The target was Protein singed, from Enterobacteriaceae.

Target sequence: MITYITVEDVNSILGATWTDESKKAKSVLMANTWMNGLNLKLPRDKATHETIIPDDVKQAGAYAALAAANGGLYQKEN

Starting nanobody sequence: DVQLQASGGGSVQAGGSLRLSCVASQNISSFGYIGWYRQVPGSQRERVALIVGGSIYYAGSVEGRFTISRDNAKNSIYLQMNNLKPEDSAVYYCRALSTRLYWGQGTQVTVSS

Co-folded model of the target and the binder:
């Protein structure tokens, strides 16, 4: 499972008040789970061979965490 | 709330092309998550093409044949579908993430052999 973003990442991107402290860990877990389900093809660092999470993908992940905190990330399809 | 209206579907012979359009009721490009999905009856919606931030991703089954794009001035998202196959027949939906994840209404694509 790839970690796209951390609570610290979301705080940095959206500011530390994006949701209640008690919701942050679960919201970020939900966002990472959702992002992993997308099966994105991510670049690799040529020198280290590590997977790179581009900054704009991290930004999208932060908005996914916000949506999760608001109950809007996993919506019914029917 | 964001409203998404998809159009451009229709019937086409295999090998043909269609261009789908999705118009948003407000500017959604700044939130960094826009996509096209499709669904055949009795199946879950599957991801076809996605813009995530400034990056574009395609399902393997459509890579090289489909092109996703957007026109921010028109609040529109496009899917250019070339070399269509019968297995591409489905209802196509656009999707966007703002403060919530939204689905558009679907448009039917039918590819006959």
């Amino acid at each position: 499972m790839i970690t796209y973003i951390t609570v610290e990442d979301v705080n940095s991107i959206l500011g530390a008040t994006w949701t209640d402290e008690s919701k942050k860990a679960k919201s970020v877990l939900m966002a990472n789970t959702w992002m992993n389900g997308l099966n994105l093809k991510l670049p690799r660092d040529k020198a280290t061979h590590e997977t790179i999470i581009p900054d704009d993908v991290k930004q999208a992940g932060a908005y996914a965490a916000l949506a999760a905190a608001n109950g809007g990330l996993y919506q019914k399809e029917n | 709330d964001v409203q998404l209206q998809a159009s451009g579907g229709g019937s086409v012979q295999a090998g043909g092309s269609l261009r789908l359009s999705c118009v948003a009721s407000q500017n959604i490009s700044s939130f960094g998550y826009i996509g096209w999905y499709r669904q055949v009856p009795g199946s879950q919606r599957e991801r076809v093409a996605l813009i995530v931030g400034g990056s574009i991703y395609y399902a393997g089954s459509v890579e090289g044949r489909f092109t996703i794009s957007r026109d921010n001035a028109k609040n529109s998202i496009y899917l250019q579908m070339n070399n269509l196959k019968p297995e591409d027949s489905a209802v196509y939906y656009c999707r966007a993430l703002s403060t919530r994840l939204y689905w558009g209404q679907g448009t039917q694509v039918t590819v006959s052999s």

All structures and changes in binding described here were predicted computationally, and none was confirmed by measurement.

## Leucine 101 to arginine

The starting design served as the first reference, and its CDR3 leucine 101 was changed to arginine. The leucine had rested against target Trp34 and Leu73, while its backbone formed hydrogen bonds with target Gly72 and Gln75. The variant was predicted to perform worse than the reference and was discarded. No reliable pose emerged, but a charged side chain probably suited this hydrophobic site poorly.

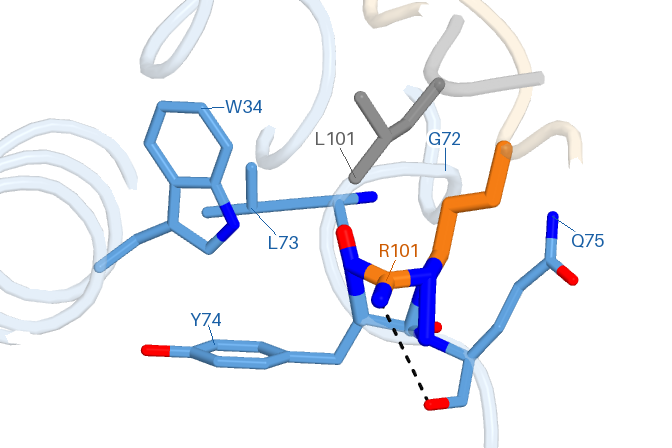
Leucine 101 (gray) to arginine (orange), with target Trp34, Gly72, Leu73, Tyr74 and Gln75 in blue. These views use one predicted model apiece and draw its polar contacts as dashes; the text follows the consensus of the predictions, so the two can differ.

## Tyrosine 33 to arginine

In CDR1, tyrosine 33, which lay against target Trp34 and Leu38, was changed to arginine. Computed affinity declined relative to the reference, and the tyrosine was kept. The variant could not be placed with confidence, although the cost of burying a charge beside nonpolar residues offered a plausible explanation.

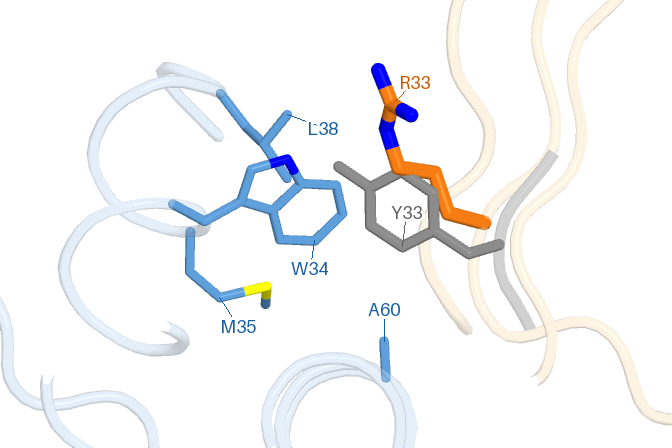
Tyrosine 33 to arginine, with target Trp34, Met35, Leu38 and Ala60.

## Glycine 53 to threonine

Glycine 53 of CDR2, which only grazed target Asp56, was changed to threonine. Predicted affinity for the target worsened, and the substitution was dropped. Without a dependable structure the cause remained uncertain, but the loop may have needed glycine's small size or backbone freedom.

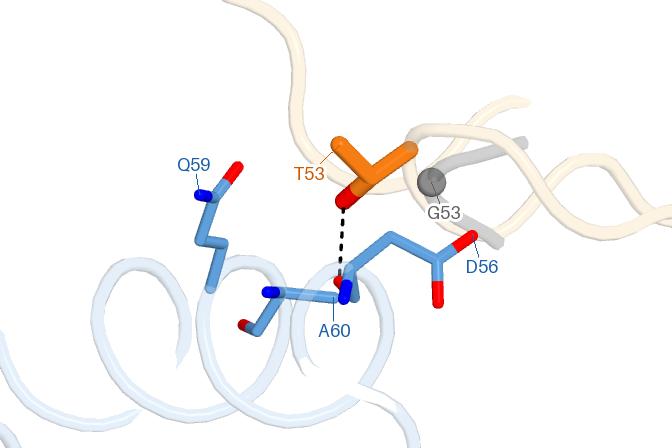
Glycine 53 to threonine, with target Asp56, Gln59 and Ala60.

## Serine 55 to threonine

Serine 55 of CDR2, in marginal contact with target Val57, was changed to threonine. The variant was expected to bind on par with the reference and was not adopted. The threonine only brushed target Lys41 and Val57, while binder Tyr57 lost its packing against target Leu40 and Lys41. The added methyl group apparently found little to engage.

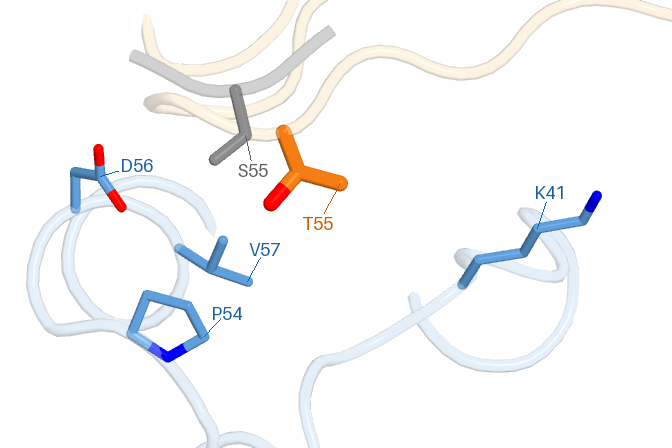
Serine 55 to threonine, with target Lys41, Pro54, Asp56 and Val57.

## Glycine 32 to leucine

Glycine 32 of CDR1, which lightly touched target Ala60, was changed to leucine. In the prediction, the variant performed worse than the reference and was set aside. No trustworthy pose was obtained, so the contacts could not explain why this branched aliphatic side chain was disfavored.

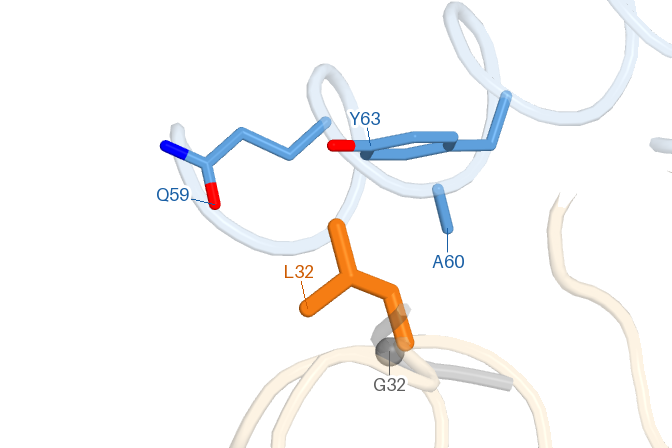
Glycine 32 to leucine, with target Gln59, Ala60 and Tyr63.

## Tyrosine 33 to glutamine

Changing tyrosine 33 to glutamine removed the CDR1 ring that had contacted target Trp34 and Leu38. Modelled affinity was level with that of the reference, which was retained. The glutamine packed against target Trp34 and Ala60. Binder Arg95 also reached Trp34, whereas binder Arg47 lost its hydrogen bond to the backbone of target Leu38. These gains and losses may have offset one another.

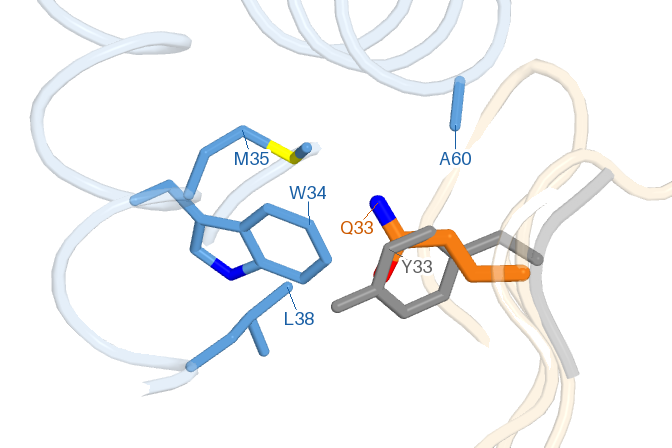
Tyrosine 33 to glutamine, with target Trp34, Met35, Leu38 and Ala60.

## Leucine 97 to tyrosine

Leucine 97 of CDR3, seated against target Tyr63 and Ala64, was changed to tyrosine. Predicted affinity for the target fell, so the leucine stayed. The bound arrangement was uncertain, but a larger, rigid ring with a polar tip may not have fitted the space that leucine filled against the helix.

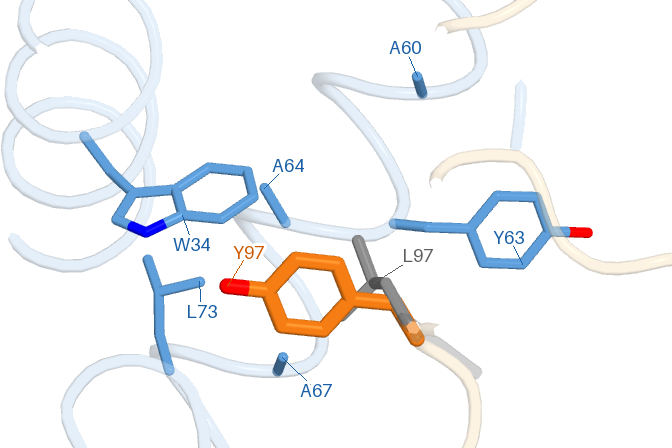
Leucine 97 to tyrosine, overlaid on the reference pose, with target Trp34, Ala60, Tyr63, Ala64, Ala67 and Leu73.

## Arginine 100 to glycine

Arginine 100 of CDR3, which made only glancing contact with target Ala67, Asn70, Gly72 and Gln75, was changed to glycine. The variant was expected to bind about as well as the reference and was not carried forward. The glycine just reached target Ala67 and Gly72, and the result suggested that the long side chain contributed little in this background.

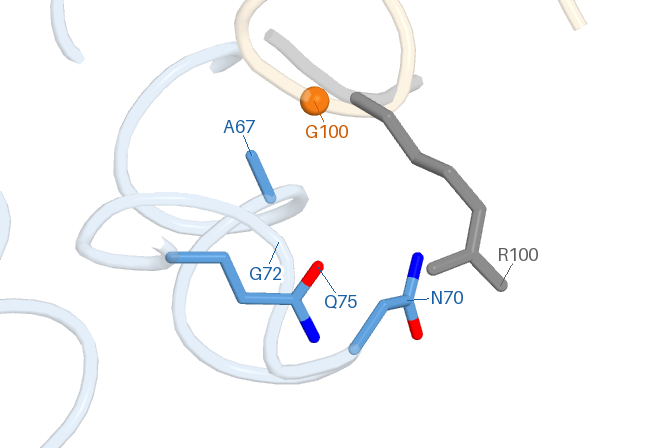
Arginine 100 to glycine, with target Ala67, Asn70, Gly72 and Gln75.

## Phenylalanine 31 to isoleucine

Phenylalanine 31 of CDR1, which had no persistent contact with the target, was changed to isoleucine. Predicted performance matched that of the reference, which remained in place. The isoleucine likewise formed no stable contact, consistent with a position outside the binding surface.

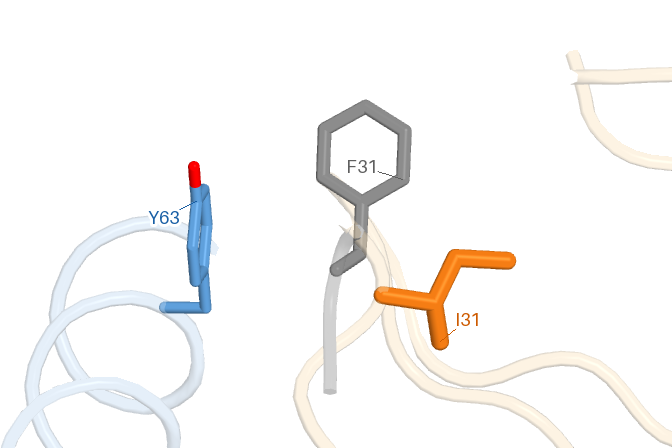
Phenylalanine 31 to isoleucine, with target Tyr63.

## Glycine 53 to serine

Glycine 53, the CDR2 residue skimming target Asp56, was changed to serine. Computed affinity dropped below that of the reference, and the variant was rejected. As with threonine, no convincing pose was found. That even serine was disfavored suggested a need for tight clearance or for a backbone conformation favored by glycine.

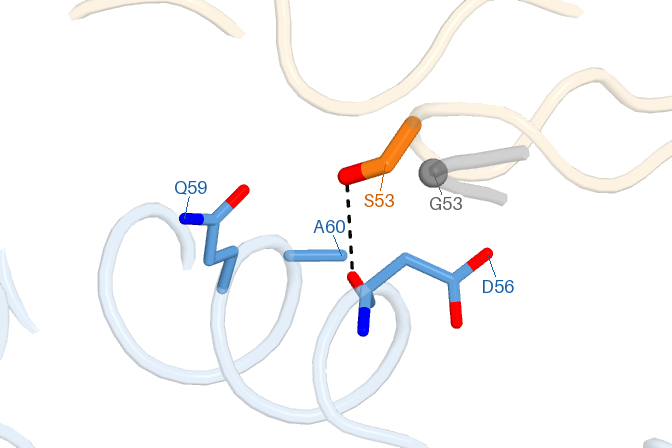
Glycine 53 to serine, with target Asp56, Gln59 and Ala60.

## Tyrosine 33 to leucine

Tyrosine 33 of CDR1, packed against target Trp34 and Leu38, was changed to leucine. Predicted affinity for the target improved greatly, and this variant became the reference.

The leucine kept the contact with target Trp34. Elsewhere, binder Ser55 gained backbone and side-chain hydrogen bonds to target Asp56, and binder Thr99 settled against target Leu66, although binder Tyr57 lost its packing on target Lys41. Taken with the arginine and glutamine variants, this suggested that the site preferred a compact nonpolar residue, which may have let the neighboring loops seat more closely.

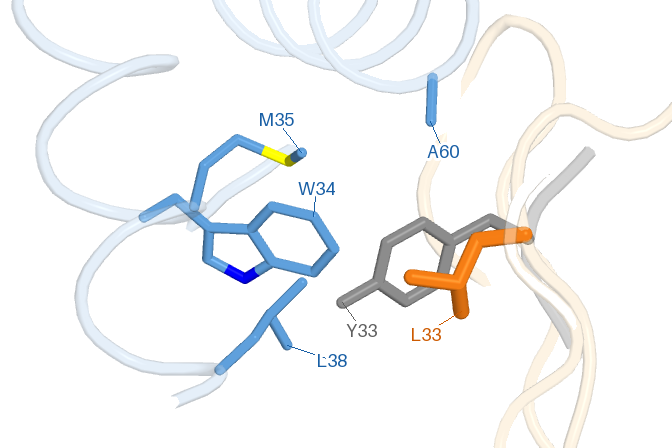
Tyrosine 33 to leucine, with target Trp34, Met35, Leu38 and Ala60.

## Arginine 100 to glycine, revisited

The CDR3 substitution of arginine 100 to glycine was repeated in the Leu33 reference, where the arginine formed a hydrogen bond to the backbone of target Asn70. The variant was expected to bind more weakly than the reference, and the arginine was kept. Glycine lacked that bond and scarcely touched target Ala67 and Gly72, while binder Thr99 no longer packed against target Leu66. A previously neutral substitution had thus become costly, presumably because the arginine now helped to hold the loop on the target.

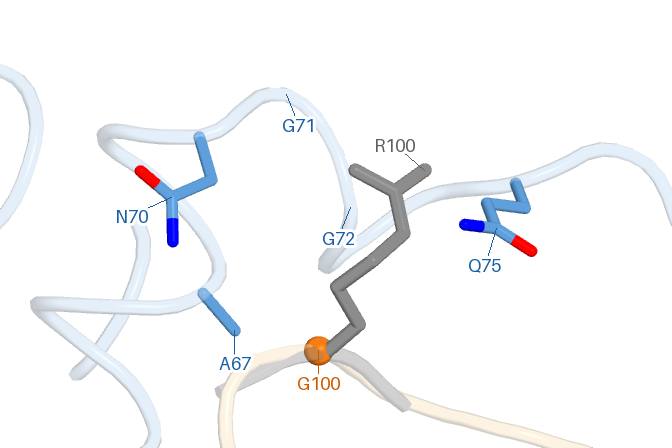
Arginine 100 to glycine, with target Ala67, Asn70, Gly71, Gly72 and Gln75.

## Glycine 54 to serine

Glycine 54 of CDR2, whose backbone was hydrogen-bonded to target Asp56, was changed to serine. The variant was predicted to perform on par with the reference and was not retained. The serine preserved the backbone bond and added another through its hydroxyl, but binder Ser55 lost its bonds to the same aspartate. The interaction seemed to have been redistributed between neighbors without net benefit.

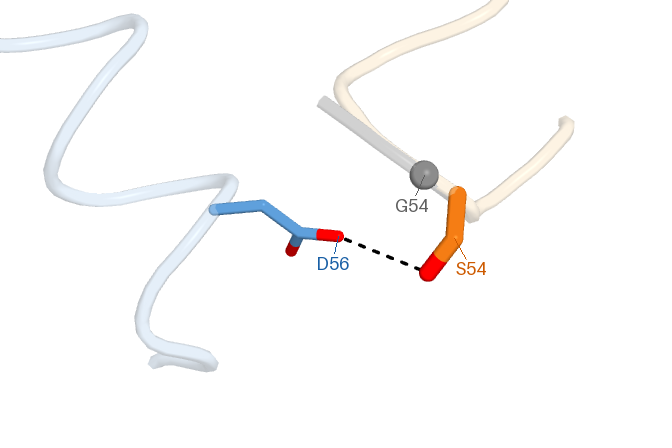
Glycine 54 to serine, with target Asp56.

## Glycine 32 to tryptophan

Glycine 32 of CDR1, now in faint contact with target Ala60 and Tyr63, was changed to tryptophan. Modelled affinity was similar to that of the reference, which was left unchanged. The tryptophan nevertheless lay across target Asp56, Gln59, Ala60 and Tyr63 and hydrogen-bonded to the Asp56 backbone. Binder Leu33 and Leu50 gained packing against target Ala60 and Leu38, respectively, and the backbone of binder Leu101 bonded to target Gln75. These added contacts did not explain the neutral result; accommodating the bulky ring may have carried a cost.

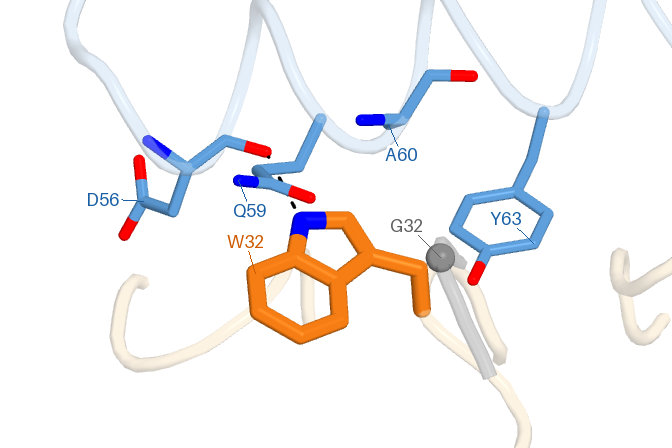
Glycine 32 to tryptophan, with target Asp56, Gln59, Ala60 and Tyr63.

## Serine 98 to tyrosine

Serine 98 of CDR3, which only just reached target Tyr63, was changed to tyrosine. Predicted affinity for the target improved, and the variant, carrying Leu33 and Tyr98, became the reference.

The new ring packed against target Tyr63, and this aromatic contact probably contributed to the gain. Binder Arg95 also formed a salt bridge with target Glu77, binder Tyr57 returned to target Lys41, and the backbone of binder Leu101 hydrogen-bonded to target Gln75. Binder Ser55, however, lost its bonds to target Asp56.

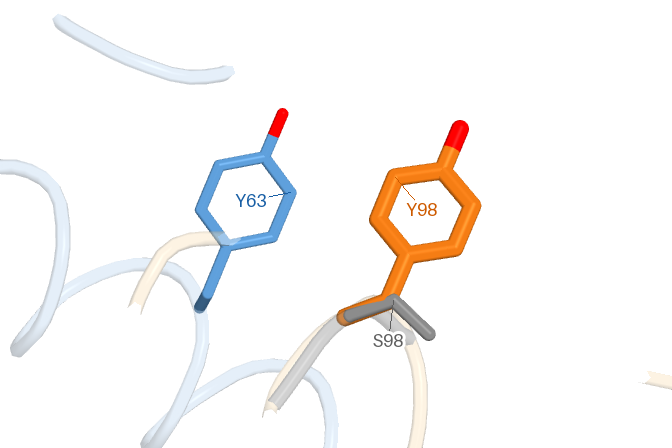
Serine 98 to tyrosine, with target Tyr63.

## Glycine 32 to tyrosine

Glycine 32 of CDR1, still only grazing target Ala60 and Tyr63, was changed to tyrosine. The variant was expected to bind far more strongly than the reference and replaced it.

The tyrosine rested on target Gln59, Ala60 and Tyr63. Binder Leu33 and Val52 gained packing against target Ala60 and Leu40, respectively, and binder Tyr57 hydrogen-bonded to the backbone of target Lys41. A flat ring of moderate size may have covered the helix better than branched leucine or bulkier tryptophan. However, each was tested on a different reference, so the advantage may have depended partly on binder Leu33 and Tyr98.

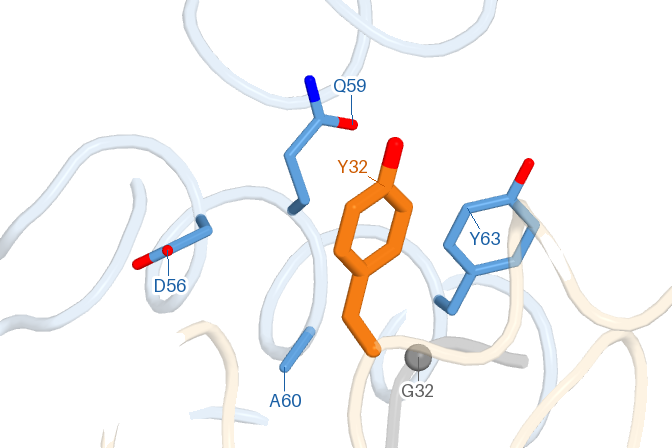
Glycine 32 to tyrosine, with target Asp56, Gln59, Ala60 and Tyr63.

## The resulting design and the target's preferences

The best design combined glycine 32 to tyrosine, tyrosine 33 to leucine and serine 98 to tyrosine. Its interface was modelled with confidence, and its predicted binding was far better than that of the starting nanobody.

Final sequence: DVQLQASGGGSVQAGGSLRLSCVASQNISSFYLIGWYRQVPGSQRERVALIVGGSIYYAGSVEGRFTISRDNAKNSIYLQMNNLKPEDSAVYYCRALYTRLYWGQGTQVTVSS

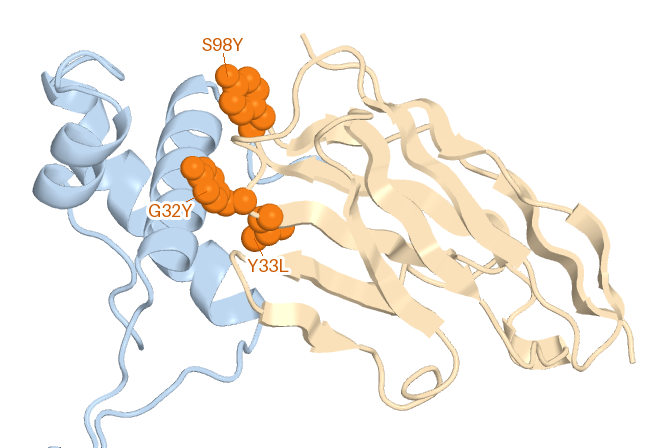
The final complex, with the target in pale blue, the binder in pale orange and the substituted side chains Tyr32, Leu33 and Tyr98 as orange spheres.

The predictions favored a binder that covered the helical surface around target Trp34, Ala60 and Tyr63 with well-fitted nonpolar and aromatic side chains. Leucines at binder positions 33, 97 and 101 gathered around target Trp34, while tyrosines at positions 32 and 98 engaged target Tyr63. Around this core, binder Arg47, Tyr57 and Arg100 hydrogen-bonded to the target backbone, and the backbones of binder Gly54 and Leu101 anchored CDR2 and CDR3.

The predictions disfavored arginine at binder positions 33 and 101, tyrosine at 97, serine or threonine in place of Gly53 and, at least in the starting background, leucine at 32. They also favored keeping Arg100 once it had a hydrogen-bonding partner, whereas the substitutions tried at positions 31, 54 and 55 offered no gain. Overall, predicted affinity appeared to depend more on how a side chain fitted its surroundings than on how many contacts it added.